A binder for this site on the DUF3783 domain-containing protein from Gemmiger has to satisfy several kinds of chemistry at once. The surface combines a strand whose backbone is open to hydrogen bonding, helices that mix hydrophobic and charged side chains, and loops rich in polar groups. Covering the hydrophobic parts also takes water away from their polar neighbours, which then need other partners. All structures and effects on binding described here come from computation, not experiment.

Target sequence: MKAHIVREPRCVLLWRVGADTPGYDALQRIARANKVQLRCVADGDLGALVGDLCAGRPAPDCAPLLAVPDTPALILSGMRHDNGELSAFLDTLKTAGFAVPVRCMVTPTNKSWTLAQLLMELAREHEAVTGKAEP

Starting design, a 90-residue minibinder: GEKENIVKVKVEYGDRGIEFEYNKKTDELDPPLFRYDPYEEDYEVEPIDEKKYKKVIRKILRIARRLNKNGYPIKIYFEDKGKVYYEEFQ

In silico complex, binder last:
Amino acid sequence: MKAHIVREPRCVLLWRVGADTPGYDALQRIARANKVQLRCVADGDLGALVGDLCAGRPAPDCAPLLAVPDTPALILSGMRHDNGELSAFLDTLKTAGFAVPVRCMVTPTNKSWTLAQLLMELAREHEAVTGKAEP
Amino acid sequence: GEKENIVKVKVEYGDRGIEFEYNKKTDELDPPLFRYDPYEEDYEVEPIDEKKYKKVIRKILRIARRLNKNGYPIKIYFEDKGKVYYEEFQ
């Protein structure tokens, strides 16, 4: 019997990151060199599953009217964490001058979330990192 | 060079995790990488030198405690120059 291996698509979903973002050209070159697909996502994608967006599957243009944050984010799929591949990719971006405040890995847990759910949770986590007040 | 001052930090609480790069020279944490599943690696570990890293540990624990609503143990790993250091906190 042949082993069945399922691999996540190699891509980065780009929330509020586009041609106007400083370092966008470097991001494109580095992604191409690493065979990583860049996929810009927009408000029309908020109801789509993260896993479907990473695979490039069509999603209904169905935006719930939710107050999601405009904080730029990279949602990174398919690069291996255990062998340093993901770290090397992020380090190369940083050295080339590209940075965003929020970055997350696509995992078995969150690939089944909608983009809206993921962005809302990332906003809570980002606030915990950047928040000023302590109880 | 400059990488000799970088400590890779992994923080885990339950099934959530955050990764930082900590610069020992500037005392700065880089922007986080958030993840949603536990780390699966087996590490050979030594204890973290808590006196040496007192300030950054306090900052990391503050962040993790804000997110750790269910009271899981907070596990902190430092990877520095190929060695892994570990400590567990409430």

In the starting model, the binder's third strand pairs with the target's strand at Arg103 and Met105, and the loop that follows reaches target Thr107 and Thr109. The binder's second strand and first helix meet the target helix that carries Glu121, Glu125, Ala128 and Val129. Each variant makes a substitution in the binder and is compared with the parent, meaning the best design up to that point.

Next to the parent, the Phe34→Leu variant is predicted to bind the target worse. Binder Phe34, in the third strand, forms backbone hydrogen bonds with target Arg103 and Met105 while its ring rests against Leu122, Glu125 and Val129. Leucine keeps the strand pairing and the first two packing partners but no longer reaches Val129. The smaller side chain probably fills this space less completely, and the parent keeps phenylalanine.

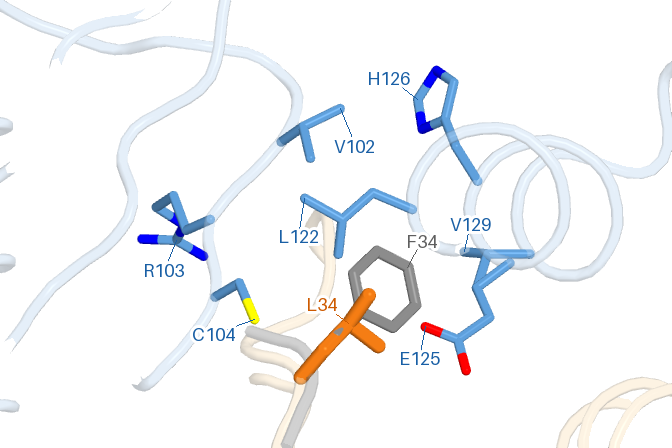
Phe34→Leu near target Arg103, Leu122, Glu125 and Val129, with the old side chain in gray, the new one in orange and target residues in blue. Each close-up shows one of several predicted models, with close polar atoms joined by dashes; only those that persist from model to model count as bonds in the text.

For the Ile63→Leu variant, the modelled interface with the target is weaker. This position in the binder's first helix packs against target Val129 with either side chain, and binder Phe34 even gains a contact with target His126. The contacts therefore do not explain the loss. The two residues are isomers, so the position of the branch may matter, and isoleucine stays.

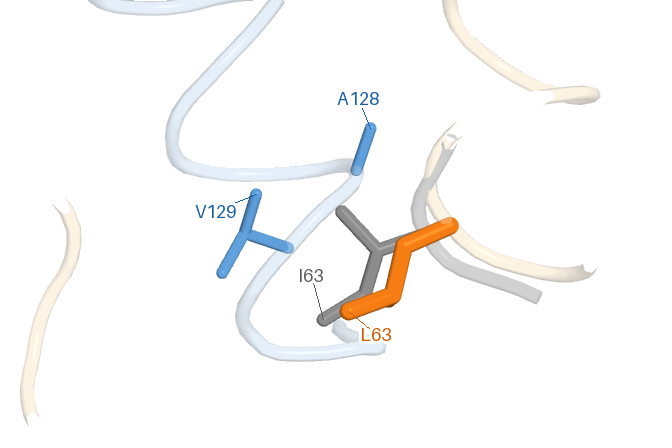
Ile63→Leu beside target Ala128 and Val129.

For the Leu33→Arg variant, binding to the target is expected to deteriorate. Binder Leu33 lies against target Arg103, Cys104 and Met105 in the paired strand. Arginine turns instead to a target helix, forming a salt bridge with Asp91 and a hydrogen bond to the backbone of Ser87. It makes a backbone hydrogen bond to Arg103, but binder Pro31 and Phe34 lose theirs to that residue. The new polar contacts apparently do not repay the lost packing and disturbed pairing, and the substitution is dropped.

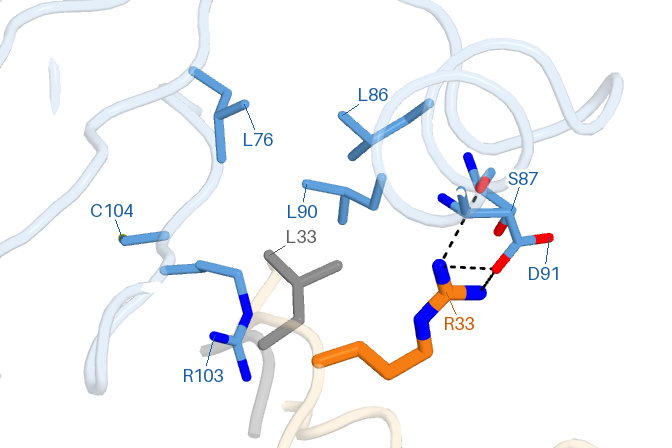
Leu33→Arg among target Ser87, Asp91, Arg103 and Cys104.

According to the structural model, Tyr13→Met increases binding to the target. Tyr13, in the binder's first strand, only grazes target Glu125, and methionine makes no lasting contact with the target. Elsewhere, binder Leu67 gains packing against target Arg124, while the binder's Glu19, Asp30 and Pro32 lose contacts with the target's His81, Lys94 and Val129, respectively. These shifts offer no clear explanation, and the benefit may be indirect, through the way the binder's own side chains fit together. This variant becomes the parent.

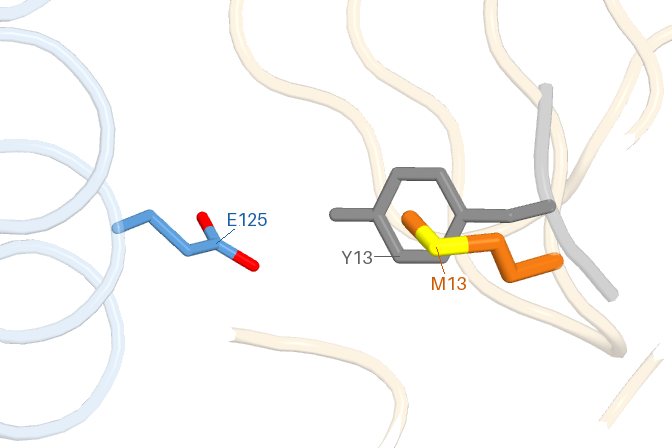
Tyr13→Met with target Glu125.

Judged against the parent, Arg35→Glu confers greatly diminished predicted binding. In the current model, Arg35 of the binder's third strand just brushes target Met105. Glutamate packs against that residue, and binder Leu33 and Phe34 gain packing too, so the contacts do not account for the drop. One possibility is that reversing the charge is costly at a site with several acidic residues. Arginine is retained.

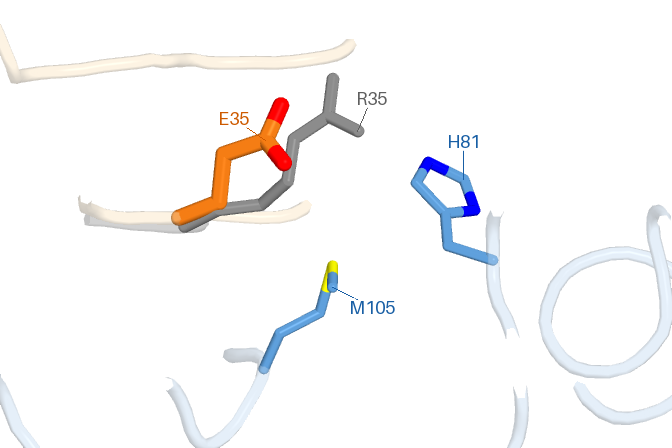
Arg35→Glu near target His81 and Met105.

Next to the parent, the Ile63→His variant is predicted to bind far worse. Binder Ile63 now packs against both Ala128 and Val129 of the target, whereas with histidine the complex cannot be modelled reliably enough to describe new contacts. A polar ring is plausibly a poor match for these small hydrophobic side chains. Since leucine also fares worse, the position seems sensitive to shape as well as polarity, and Ile63 remains.

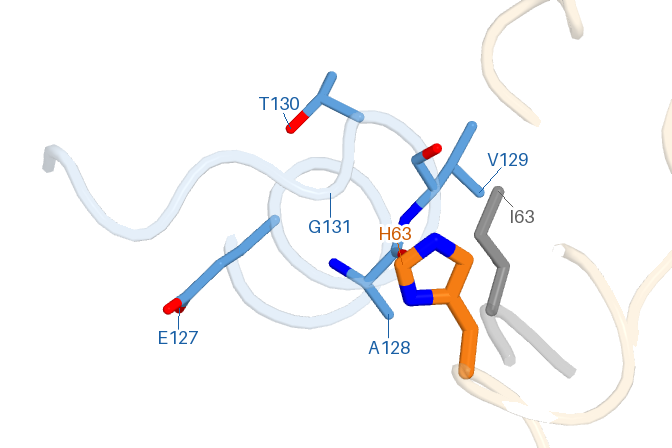
Ile63→His with the target stretch from Glu127 to Gly131, including Ala128 and Val129.

For the Tyr39→Phe variant, the interface is computed to bind less well. Tyr39, in the loop after the binder's third strand, makes only glancing contact with target His81, and removing its hydroxyl lets the ring pack there. Binder Asp30, Pro32 and Tyr36 gain contacts, while binder Phe20 and Leu67 lose their packing on target Val129 and Arg124, respectively. This mixed exchange gives no evident cause, although closer packing on His81 is not enough to help. The parent is unchanged.

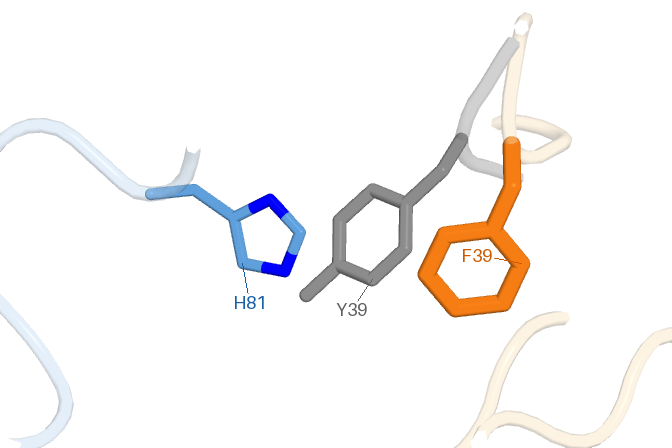
Tyr39→Phe beside target His81.

For the Leu67→Ile variant, predicted binding deteriorates sharply. From the binder's first helix, Leu67 spans target Arg124, Glu125 and Ala128. Isoleucine loses Arg124, and binder Ile63 and Phe20 lose their packing on target Ala128 and Val129, respectively, though some contacts return on the binder's strands. Branching next to the backbone shortens the side chain's reach and is less favourable in a helix, either of which could loosen this part of the interface. Leucine is kept.

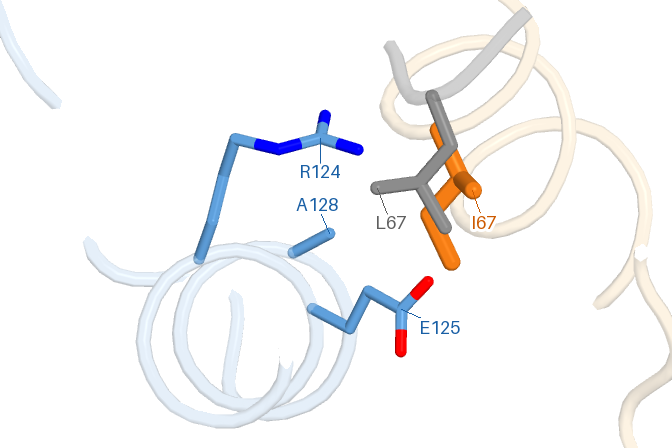
Leu67→Ile facing target Arg124, Glu125 and Ala128.

According to the structural model, Phe34→Met decreases binding to the target. In this parent, binder Phe34 is only loosely associated with target Arg103, Cys104 and Met105. Methionine makes backbone hydrogen bonds with Arg103 and Met105 and packs on Cys104, Leu122 and Glu125, so the contacts alone would not suggest a loss. With leucine also worse, a reasonable inference is that a broad, rigid ring suits the position better than an aliphatic chain. Phe34 stays.

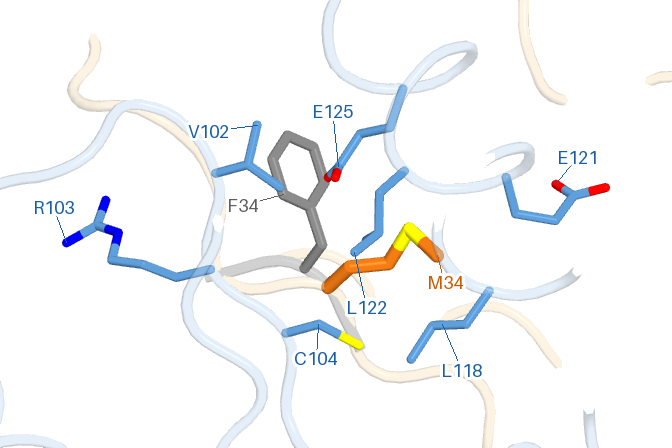
Phe34→Met among target Arg103, Cys104, Leu122 and Glu125.

Judged against the parent, Arg16→Ala brings a large fall in predicted binding. Arg16 extends from the binder's second strand to form salt bridges with target Glu121 and Glu125, which lie a turn apart on the same helix. Alanine has neither the length nor the charge to do this and makes no stable contact with the target. Leaving the acidic pair without its partner is the likely cost, and arginine remains.

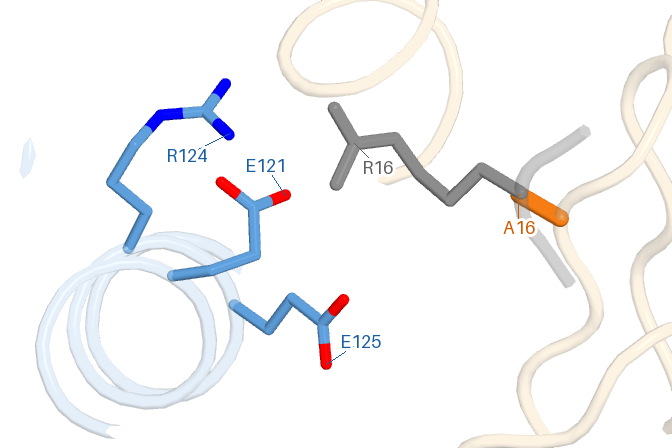
Arg16→Ala opposite target Glu121, Arg124 and Glu125.

Next to the parent, the Asp37→Phe variant binds the target worse in the prediction. Asp37, in the binder's loop, hydrogen-bonds to target Thr107 and Thr109 and packs against Thr107. Phenylalanine packs on Thr107 and Pro108, but its ring cannot replace those hydrogen bonds. This threonine-bearing loop appears to prefer a small polar partner to added hydrophobic surface, so the parent keeps aspartate.

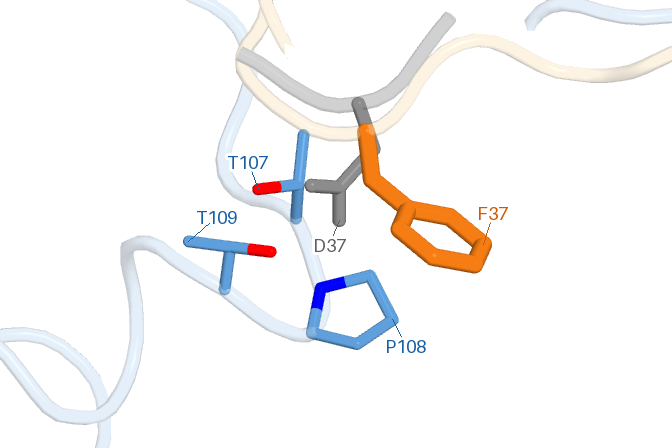
Asp37→Phe at target Thr107, Pro108 and Thr109.

For the Tyr36→His variant, the modelled interface with the target is stronger. Binder Tyr36, also in the loop, touches the target extensively in the starting model but has no persistent contact in the current parent. Histidine hydrogen-bonds to target Asn110 and Glu125, adds a backbone hydrogen bond with Thr109, and packs against Asn110, Trp113 and Glu125. The binder's Glu19, Asp30 and Pro32 also recover their earlier contacts. A compact ring that can both donate and accept hydrogen bonds seems well matched to this partly polar, partly aromatic recess. The new parent is Tyr13→Met/Tyr36→His.

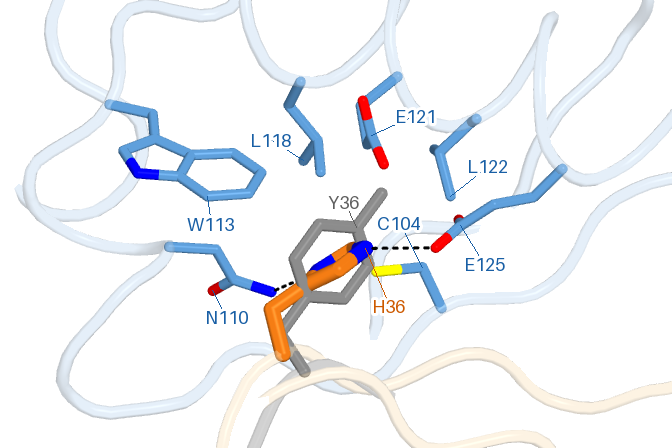
Tyr36→His among target Asn110, Trp113, Leu122 and Glu125.

For the Pro32→Lys variant, binding to the target is expected to improve. Pro32, in the binder's third strand, packs on target Val129 and makes a backbone hydrogen bond to Arg103. Lysine keeps that bond and adds a salt bridge with target Asp91. Binder Pro31 takes over the packing on Val129, and binder Leu33 exchanges target Leu90 for Leu86. Leu33→Arg also reaches Asp91, but here the charge pair comes without giving up the leucine, which may explain the different result. The substitution joins the parent.

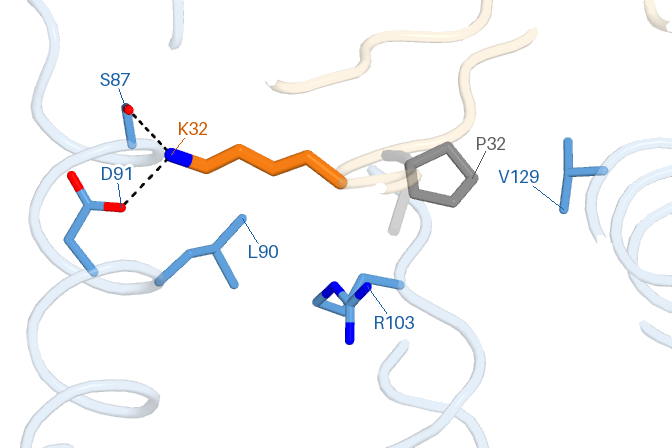
Pro32→Lys with target Asp91, Arg103 and Val129.

According to the structural model, the reversion His36→Tyr decreases binding to the target. The histidine's hydrogen bonds with target Thr109, Asn110 and Glu125 disappear, as does its packing on Asn110 and Trp113. The binder adopts a different pose, with tyrosine against target His81, and binder Leu33 and Arg35 lose their packing on target Arg103 and Met105, respectively. Histidine is thus favoured with either proline or lysine at binder position 32, probably because it anchors the loop, and it stays.

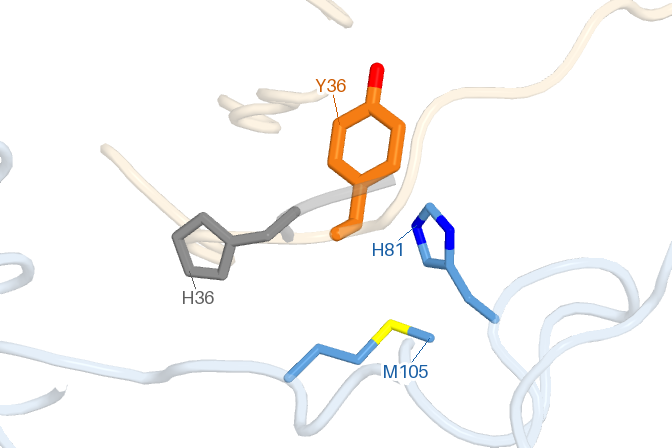
His36→Tyr near target His81 and Met105, with the old binder laid onto the new pose.

Judged against the parent, Tyr39→Glu confers essentially no change in predicted binding. Both side chains at this binder loop position only skim target His81. Binder Glu21 gains a salt bridge with target Lys94, while binder Asp37 loses hydrogen bonds to Thr107 and the backbone of Thr109, and these changes may offset each other. Given the result with phenylalanine, a polar tip may matter more here than a ring. The parent retains tyrosine.

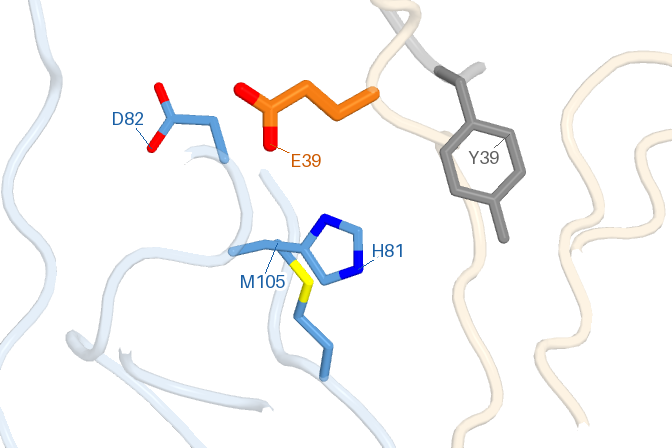
Tyr39→Glu near target His81, Asp82 and Met105.

Next to the parent, the Arg62→Lys variant is predicted to bind about equally well. Neither side chain at this position in the binder's first helix holds a contact with the target. Elsewhere, binder Glu21 gains the salt bridge with target Lys94 and binder Leu67 loses its packing on target Arg124. Little effect is unsurprising for a substitution that preserves charge outside the contact surface, and it is not carried forward.

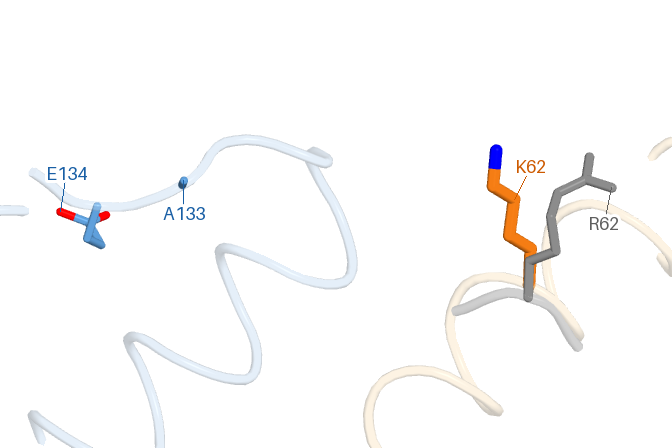
Arg62→Lys with target Ala133 and Glu134.

For the Glu21→Ser variant, the interface is computed to bind much as before. Glu21, in the binder's second strand, sits close to the like charge of target Asp91. Serine removes that apparent clash but forms no regular contact of its own, and binder Glu19 loses its packing on target His81. The repulsion may be mild to begin with, since target Lys94 is also nearby. Glutamate is left in place.

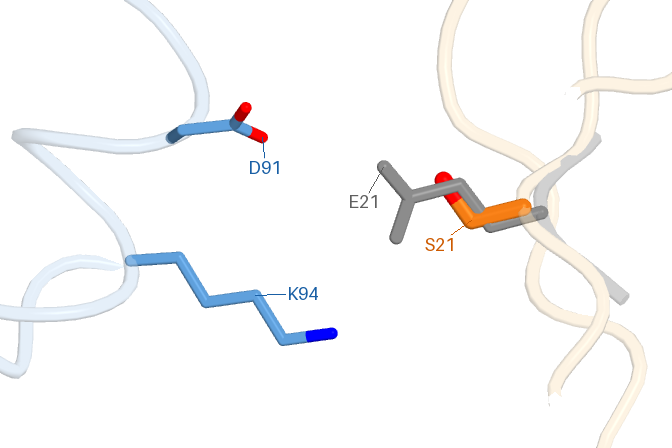
Glu21→Ser near target Asp91 and Lys94.

The best design overall is Tyr13→Met/Pro32→Lys/Tyr36→His. It is predicted to bind far better than the starting design, and its interface is modelled with confidence.

Final sequence: GEKENIVKVKVEMGDRGIEFEYNKKTDELDPKLFRHDPYEEDYEVEPIDEKKYKKVIRKILRIARRLNKNGYPIKIYFEDKGKVYYEEFQ

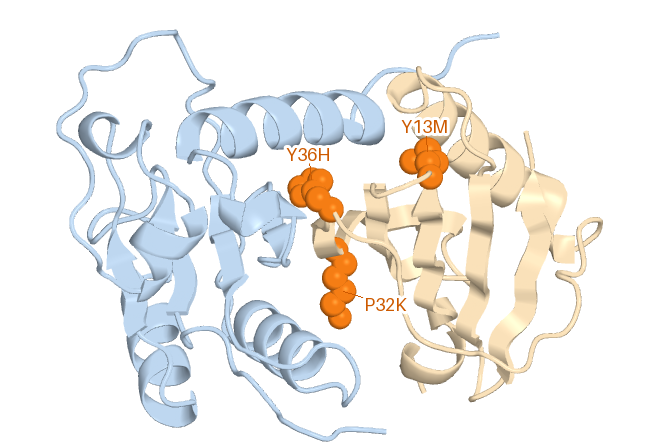
The whole final complex, with the target in pale blue, the binder in pale orange and the side chains that differ from the start as orange spheres.

The predictions favour a binder that pairs its backbone with target Arg103 and Met105 and supports that pairing with well-fitted hydrophobic side chains. On the binder's strand, these are Leu33 against target Leu86 and the paired strand, and the aromatic Phe34 against target Val102, Cys104, Leu122, Glu125 and Val129. On the binder's helix, Ile63 covers target Ala128 and Val129, and Leu67 covers Arg124, Glu125 and Ala128. Around this core, the models favour positive charges facing the target's acids, with binder Arg16 at Glu121 and Glu125 and binder Lys32 at Asp91. In the binder's loop they favour compact hydrogen-bonding residues, with His36 at target Asn110, Trp113 and Glu125 and Asp37 at target Thr107 and Thr109. Methionine is preferred to tyrosine at binder position 13, although it makes no steady contact.

The changes the predictions most disfavour in the binder are truncating Arg16, reversing the charge of Arg35, placing histidine at position 63 and replacing Leu67 with isoleucine. They also argue against other seemingly conservative hydrophobic swaps at positions 34 and 63, trading Leu33 for a salt bridge, and putting phenylalanine at 37 or 39. Binder positions 21 and 62 tolerate the substitutions tried, as position 39 tolerates glutamate, but none of these offers a predicted gain.